# Editing a minibinder against an Echinicola MORN repeat protein

The target was a MORN repeat protein from Echinicola.

Target sequence: MKHFLAFILLVCCYHQLSAQEVCWCDFTVLSENGRYKAKVEADDAENGKANHRSDWKIRVFEQTNGQETLLWEAPYRYAGKPMGALSNDGQYFTYVENWFYQDQSFIQIYKNGQLIPFPITGKSLGIPRRKLKKGERHYYWLAETGNPYTFKEDAAGNAYLFIRSIDGQEYPIHLEYGTFIAAS

Starting binder: GEKEPVTIEYSVRNKDGEIEEKEITVNATDQEAEELYDPIDALEAQNEDGIPNEEAEKDILKKADSL

Backbone model:
């Protein structure tokens, strides 16, 4: 009984750490410095029920002295994966799709409530499929341990999104241009 | 690039109409392996049609044997 319950809890935790399953769930993301919070919520949800057609919104707040101040909000193009990254100045929110597409963009970038075009596709990354995790309908490319992507800043204060792939490589992305800075 | 062992898992619809899980192992460079992944992905896309696709699998196996 006790070992069976512990096993179930471990399995549930592993499933919760995987962003591969679709969940039309409200969720929250904190910036690494803890000063900003992004909330993704369905404004038209009733009795906690939401789906892909719900009125999904993202709202980003600054947290100061126990109070939240709204910085920006936008309609949110929710993929049903309750995850993302928020920059340490609250300006950028990103979602990176774990399903690897050769011919499609796989990153959504919001800057101060505006969805920024991201022209880079999986083909530009050049990751051979033998190095990806093959599923029945999709290849998966993101690291399976730890946080697969987060914001970092250089000494000049420029924000970069760093994505860790399942093969252990890191892909830094310049947010303003939506361009990939090649890892060497 | 250098050749190395590459194992590719795939599914095929057999003559009984059931999905059968299979794998192949080839000694291939990254480019040669990518050339197998394209027809394998196309084969698996056909699995939704309900029609056996043994002929397409034979072409894949023949290509793999030629590496």
């Amino acid at each position: 009984m006790k070992h069976f319950l512990a096993f179930i809890l471990l399995v549930c935790c592993y499933h919760q750490l995987s962003a591969q399953e679709v969940c039309w769930c409200d969720f929250t993301v904190l910036s690494e410095n803890g000063r900003y919070k992004a909330k993704v919520e369905a404004d038209d949800a009733e009795n906690g029920k939401a789906n892909h057609r719900s009125d999904w919104k993202i709202r980003v707040f600054e947290q100061t002295n126990g109070q939240e101040t709204l910085l920006w909000e936008a309609p949110y193009r929710y993929a049903g994966k309750p995850m993302g990254a928020l920059s340490n100045d609250g300006q950028y929110f990103t979602y990176v799709e774990n399903w690897f597409y050769q011919d499609q963009s796989f990153i959504q970038i919001y800057k101060n409530g505006q969805l920024i075009p991201f022209p880079i596709t999986g083909k530009s990354l050049g990751i051979p499929r033998r190095k990806l995790k093959k599923g029945e309908r999709h290849y998966y490319w993101l690291a399976e341990t730890g946080n697969p992507y987060t914001f970092k800043e250089d000494a000049a204060g420029n924000a970069y999104l760093f994505i860790r792939s399942i093969d252990g490589q890191e892909y830094p992305i310049h947010l303003e241009y939506g361009t990939f800075i090649a890892a060497s | 690039g250098e050749k190395e062992p590459v194992t590719i898992e795939y599914s095929v619809r057999n003559k009984d109409g059931e999905i059968e899980e299979k794998e192949i192992t080839v000694n291939a460079t990254d480019q040669e392996a990518e050339e197998l992944y394209d027809p394998i992905d196309a084969l698996e896309a056909q699995n939704e049609d309900g029609i056996p696709n043994e002929e397409a699998e034979k072409d894949i196996l023949k290509k793999a044997d030629s590496l």

All structures and effects on binding described here were predicted by computer, not measured in a laboratory.

Mutant 1 was E34K+D41E. In the binder's first helix, Glu34 and Asp41 formed salt bridges to the target's Arg129. Glu34 also hydrogen-bonded to that residue's backbone, and Asp41 to target Tyr139. Modelled with the target, this variant seemed a far weaker binder than the starting design, our first incumbent. It had no reliable pose. Lysine probably repelled the arginine, though the longer acid at 41 may also have fitted poorly.

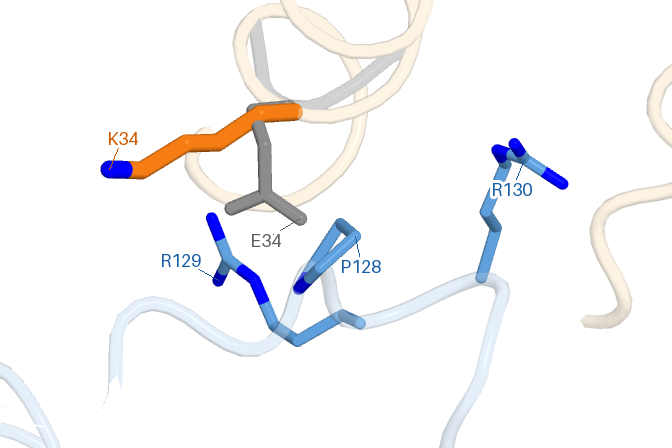
E34K overlaid on the earlier pose beside target Pro128, Arg129 and Arg130, with the old side chain gray, the new one orange and target residues blue. These views use one predicted model apiece and draw its polar contacts as dashes; only those that persist from model to model count as bonds in the text.

Mutant 2, D38H+D41N, replaced two helix aspartates that paired with target Arg129. The change was predicted to reduce affinity sharply, and no dependable placement emerged. Histidine and asparagine can hydrogen-bond but lack a negative charge, so the arginine probably needed more than polarity.

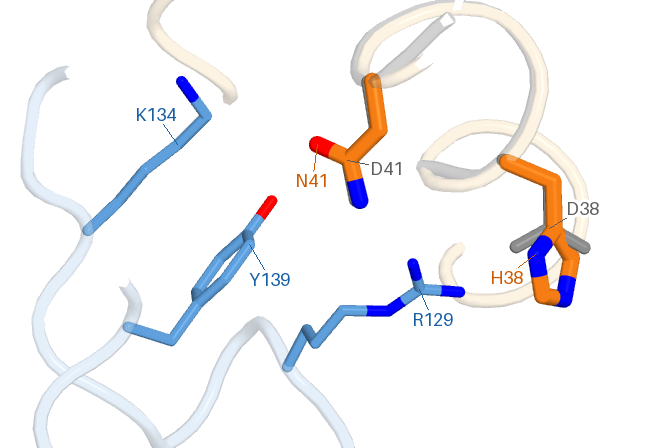
D38H and D41N overlaid on the earlier pose, with target Arg129, Lys134 and Tyr139.

Mutant 3 was S11Y+E48D. Ser11, on the binder's first strand, had no lasting contact, while loop residue Glu48 lay against target Arg137 in a salt bridge. These edits strengthened predicted binding, and the mutant became the incumbent. Tyr11 rested on the target's Gly135 and Glu136, and Asp48 kept the bridge without the packing. The ring's added surface was a plausible cause, although neither edit was tried alone.

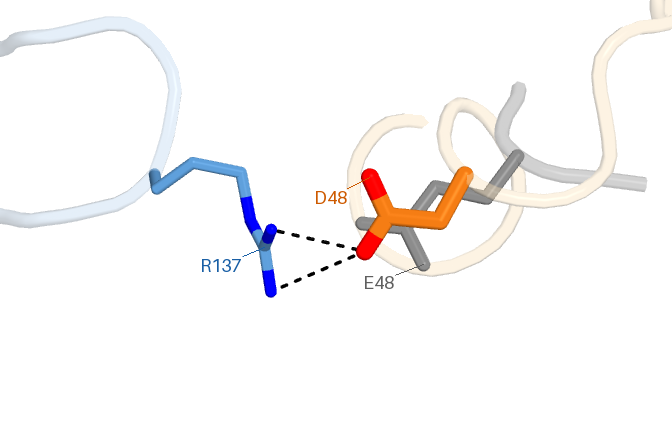
E48D beside target Arg137.

Mutant 4 was D30P+E34D+D41F, all in the first helix. Asp30 paired with target Arg130, Glu34 with Arg129, and Asp41 with Arg129 and Tyr139. Against the incumbent, the computed outcome was a large loss of binding, with the pose left uncertain. Removing acids from both arginines may have been responsible, and proline could also have distorted the helix.

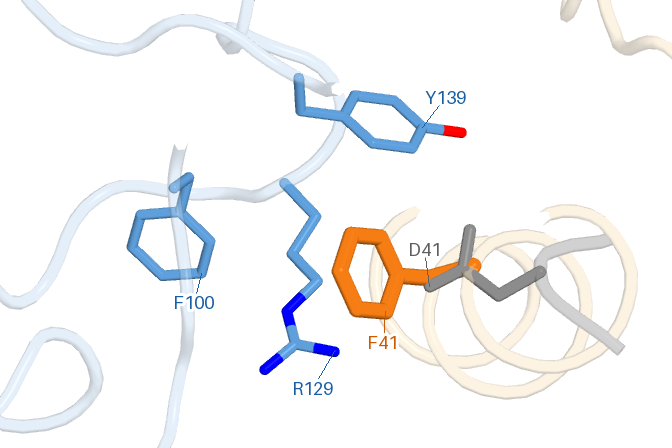
D41F with target Phe100, Arg129 and Tyr139.

Mutant 5 was Y11L+E34K+E44D. Tyr11 covered target Gly135 and Glu136, while Glu34 and Glu44 on the helix paired with Arg129 and Lys134, respectively. Following these edits, the binder was expected to bind much more weakly, and it could not be placed with confidence. Charge reversal at 34 was again a suspect, alongside the lost ring and the shorter reach at 44.

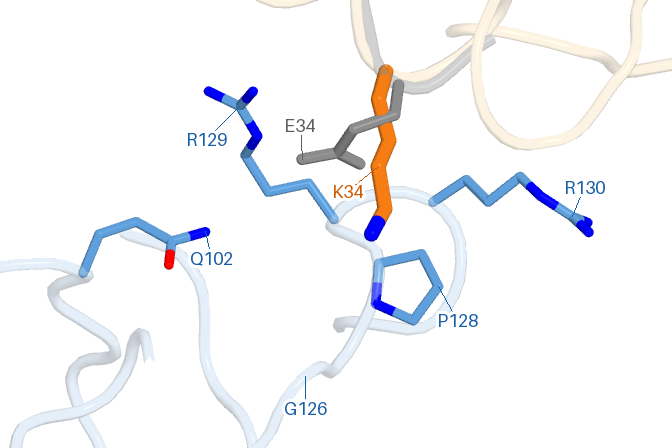
E34K overlaid on the earlier pose near target Pro128, Arg129 and Arg130.

Mutant 6 was Y11S+Y37F+I51A. Tyr11 lay on target Gly135 and Glu136, helix residue Tyr37 lay against Arg129, Arg130 and Tyr139, and loop residue Ile51 had no regular partner. In the modelled complex, this seemed a much weaker binder, with no settled pose. Serine had been workable at 11 in the starting design, so the missing hydroxyl at 37 or the smaller residue at 51 may have contributed.

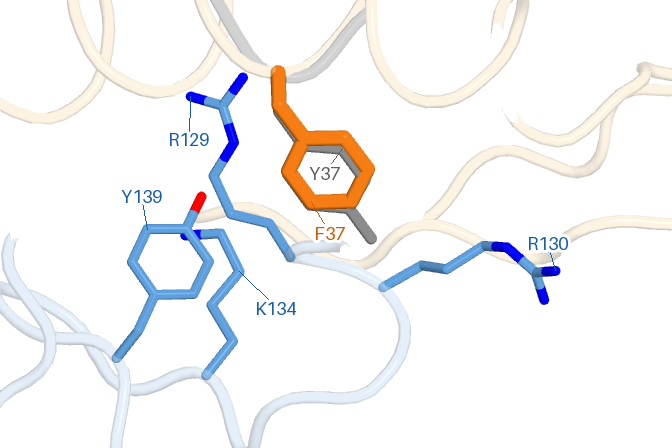
Y37F overlaid on the earlier pose, with target Arg129, Arg130, Lys134 and Tyr139.

Mutant 7 was E34D+G50H. Glu34 held target Arg129 by charge, packing and backbone hydrogen bonds, whereas Gly50, in a binder loop, made no sustained contact. The pair was predicted to lower affinity greatly. No trustworthy pose remained, so contacts could not explain the result.

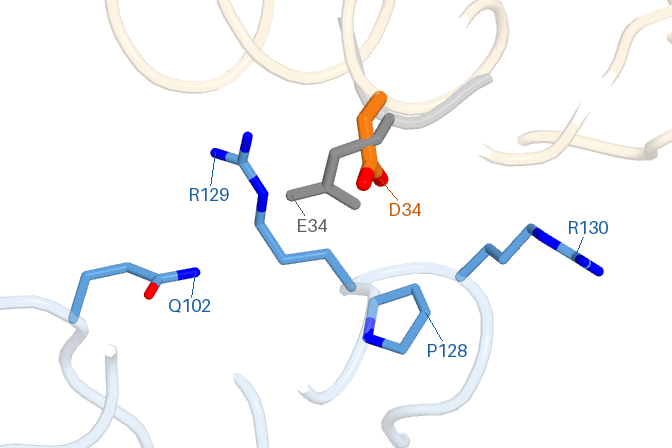
E34D overlaid on the earlier pose near target Pro128, Arg129 and Arg130.

Mutant 8 was I19V+Y37H+D41L. Ile19, on the second strand, leaned on target Glu136, while Tyr37 and Asp41 both engaged Arg129 and Tyr139. The edits weakened computed binding severely and left the placement unresolved. Leucine could supply neither the salt bridge nor the hydrogen bond of Asp41, and the smaller side chains at 19 and 37 probably covered less surface.

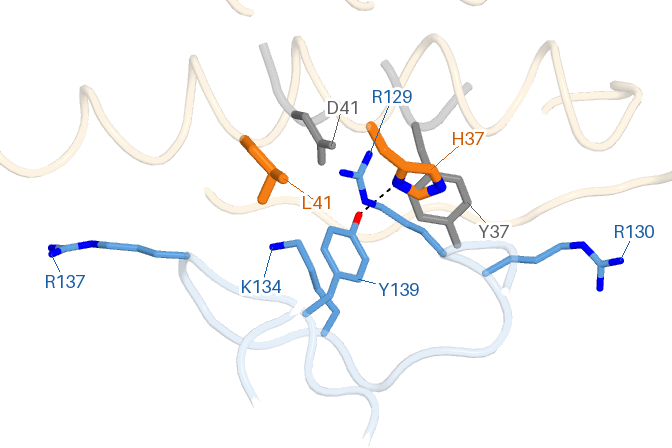
Y37H and D41L with target Arg129, Arg130, Lys134, Arg137 and Tyr139.

Mutant 9 was E9I+G50H. Glu9, on the first strand, only grazed target Lys134, and Gly50 had no steady partner. For predicted binding the outcome was a wash, and the incumbent stayed. Ile9 still just brushed the lysine and His50 found nothing to hold, which probably explained the lack of change.

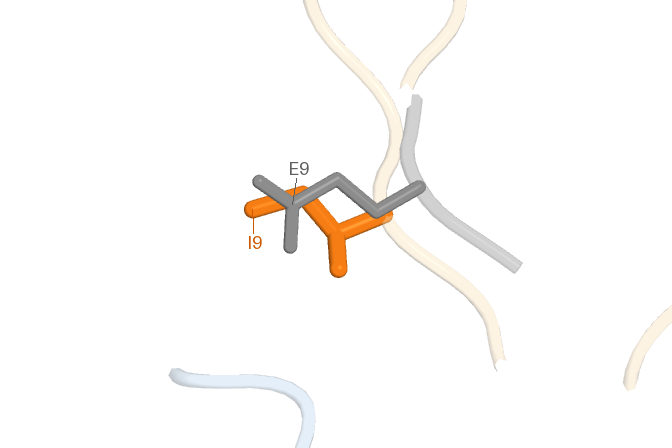
E9I, with no target residue close enough to draw.

Mutant 10 was Y10F+Y11L+Y37L. Strand residue Tyr10 skimmed target Lys134, Tyr11 covered Gly135 and Glu136, and Tyr37 met Arg129, Arg130 and Tyr139. After these edits, the binder was predicted to hold the target far less tightly, without a credible pose. Leucine may have been a poor substitute for flat rings lying against backbone and arginine.

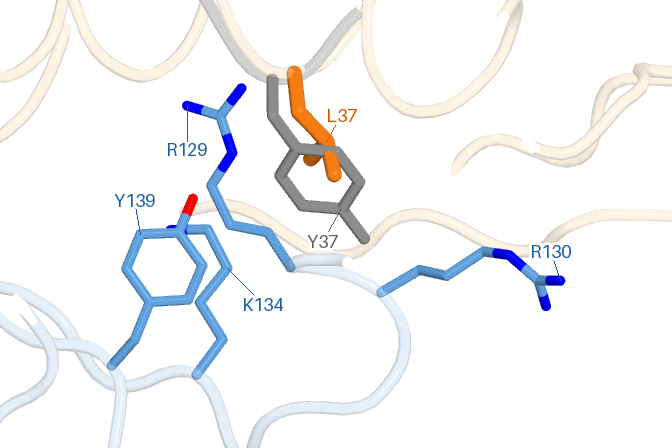
Y37L overlaid on the earlier pose, with target Arg129, Arg130, Lys134 and Tyr139.

Mutant 11 was E9D+D30W. Glu9 made glancing contact with target Lys134, and Asp30 formed a salt bridge with Arg130. As modelled, this variant appeared to be a far weaker binder, and its position was uncertain. Tryptophan's bulk and lack of charge were likely causes, though aspartate is also poorly suited to a strand.

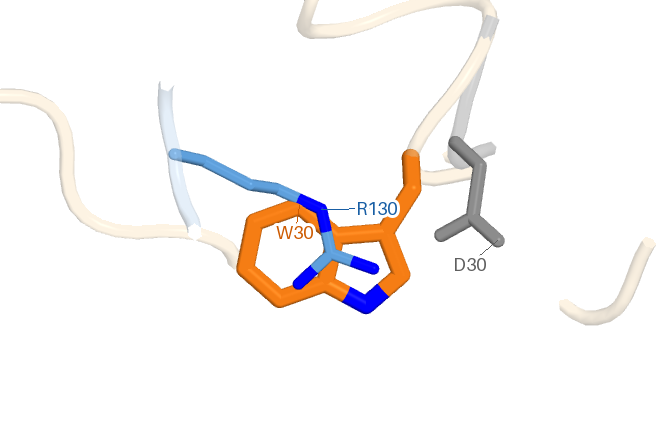
D30W overlaid on the earlier pose beside target Arg130.

Mutant 12 was E9I+E34D+P52I. Glu9 hardly reached target Lys134, Glu34 gripped Arg129, and loop residue Pro52 had no lasting contact. The combination was predicted to enhance affinity and became the incumbent. Ile9 made a backbone hydrogen bond to Lys134, Asp34 preserved the interactions with Arg129, and Asp30 gained packing on target Pro128. Ile52 found no partner. Isoleucine may have steadied the strand, but no edit could be credited alone. Aspartate at 34 was evidently acceptable here, unlike in the combinations of mutants 4 and 7.

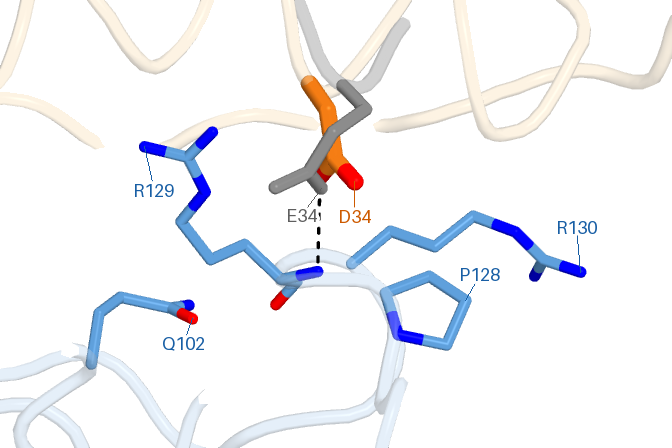
E34D with target Gln102, Pro128, Arg129 and Arg130.

Mutant 13 was Y10N+I40V+D41N. Tyr10 and helix residue Ile40 lightly touched target Lys134, while Asp41 bridged Arg129 and Tyr139. These edits greatly weakened modelled binding, and no convincing pose was found. As in mutant 2, asparagine removed the charge at 41, a plausible cause, although the other edits could have loosened the binder's fold.

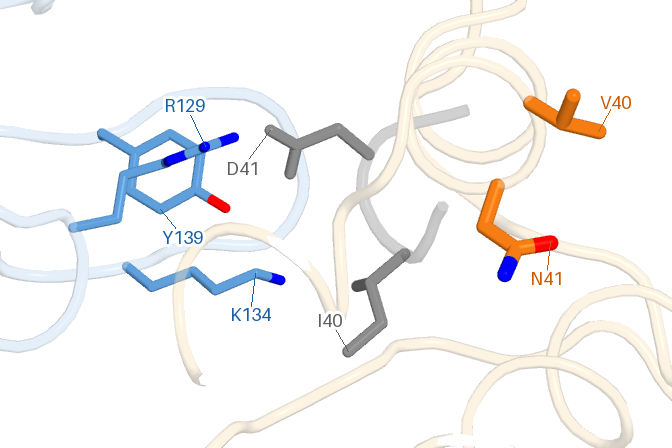
D41N and I40V overlaid on the earlier pose, with target Arg129, Lys134 and Tyr139.

Mutant 14 was E4I+Y11D+D41A. Glu4, on the first strand, paired with target Arg130, Tyr11 lay on Gly135 and Glu136, and Asp41 held Arg129 and Tyr139. Relative to the incumbent, the prediction was a heavy loss of binding, with no secure placement. Both arginines lost an acidic partner, and Asp11 may have repelled Glu136.

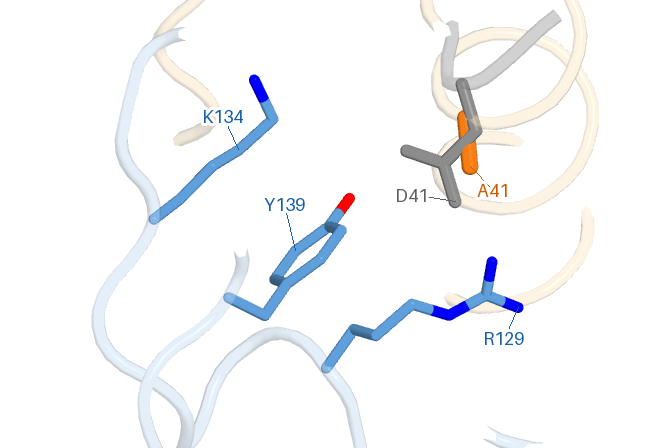
D41A overlaid on the earlier pose, with target Arg129, Lys134 and Tyr139.

Mutant 15 was P39L+D48E+G50H. Neither Pro39 in the helix nor Gly50 had a regular contact, while Asp48 paired with target Arg137. Following these edits, the binder was expected to bind more strongly, and it became the incumbent. His50 packed on Arg137, while the restored Glu48 and Leu39 had no steady partners. Ile9 traded its hydrogen bond for packing on target Lys134, which Tyr11 joined and Tyr37 left, and Ile19 settled on Glu136. Replacing proline may have regularized the helix. G50H had brought no gain in mutants 7 and 9, so any benefit probably depended on its surroundings.

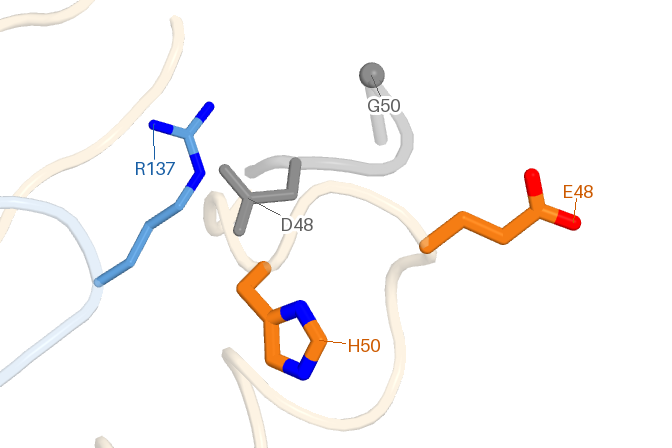
G50H and D48E beside target Arg137, with the old binder overlaid on the new pose.

Mutant 16 was I19L+D34E+D49N. Ile19 rested on target Glu136, Asp34 held Arg129, and loop residue Asp49 made a backbone hydrogen bond to Arg137. Modelled with the target, the variant seemed a weaker binder. Leu19 kept its contact, and Glu34 retained Arg129 while taking over target Pro128 from Asp30. Asn49 lost touch with Arg137, perhaps the costliest change.

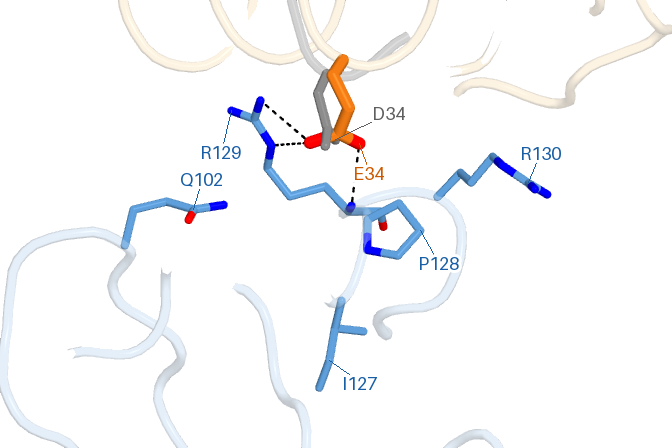
D34E near target Pro128, Arg129 and Arg130.

The best design overall was mutant 15, predicted to bind far better than the start. It carried E9I+S11Y+E34D+P39L+G50H+P52I, with position 48 back at glutamate.

Final binder: GEKEPVTIIYYVRNKDGEIEEKEITVNATDQEADELYDLIDALEAQNEDHIINEEAEKDILKKADSL

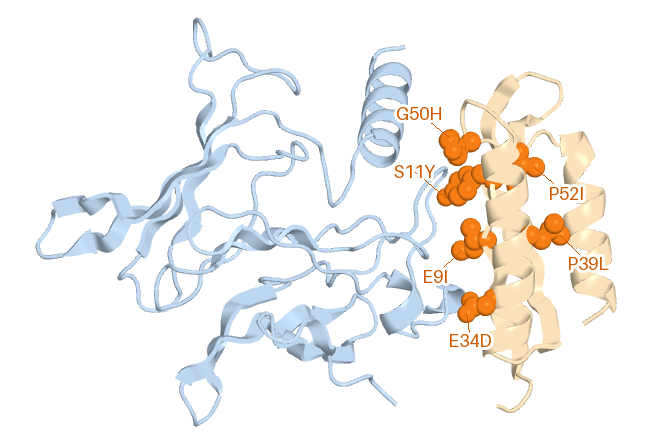
The final complex, with the target pale blue, the binder pale orange and side chains that differ from the start as orange spheres.

The predictions favored a binder that surrounded the target's basic side chains with acids. Asp34, Asp38 and Asp41 served Arg129, Glu4 and Asp30 served Arg130, and Glu44 served Lys134. Position 34 accepted either acid, depending on context. Every mutant that replaced Asp41, even with glutamate, fared far worse, though always alongside other edits.

They also favored close packing around those charges: Tyr37 against the target's Arg129, Arg130 and Tyr139, Val6 on Arg130, and Ile9, Tyr11 and Ile19 along Lys134 to Glu136. At target Arg137, packing from His50 and Ile51 and a backbone hydrogen bond from Asp49 served in place of a salt bridge. The changes to avoid, on these predictions, were lysine at 34, neutral residues in place of the acids facing Arg129 and Arg130, and replacement of Tyr11 or Tyr37.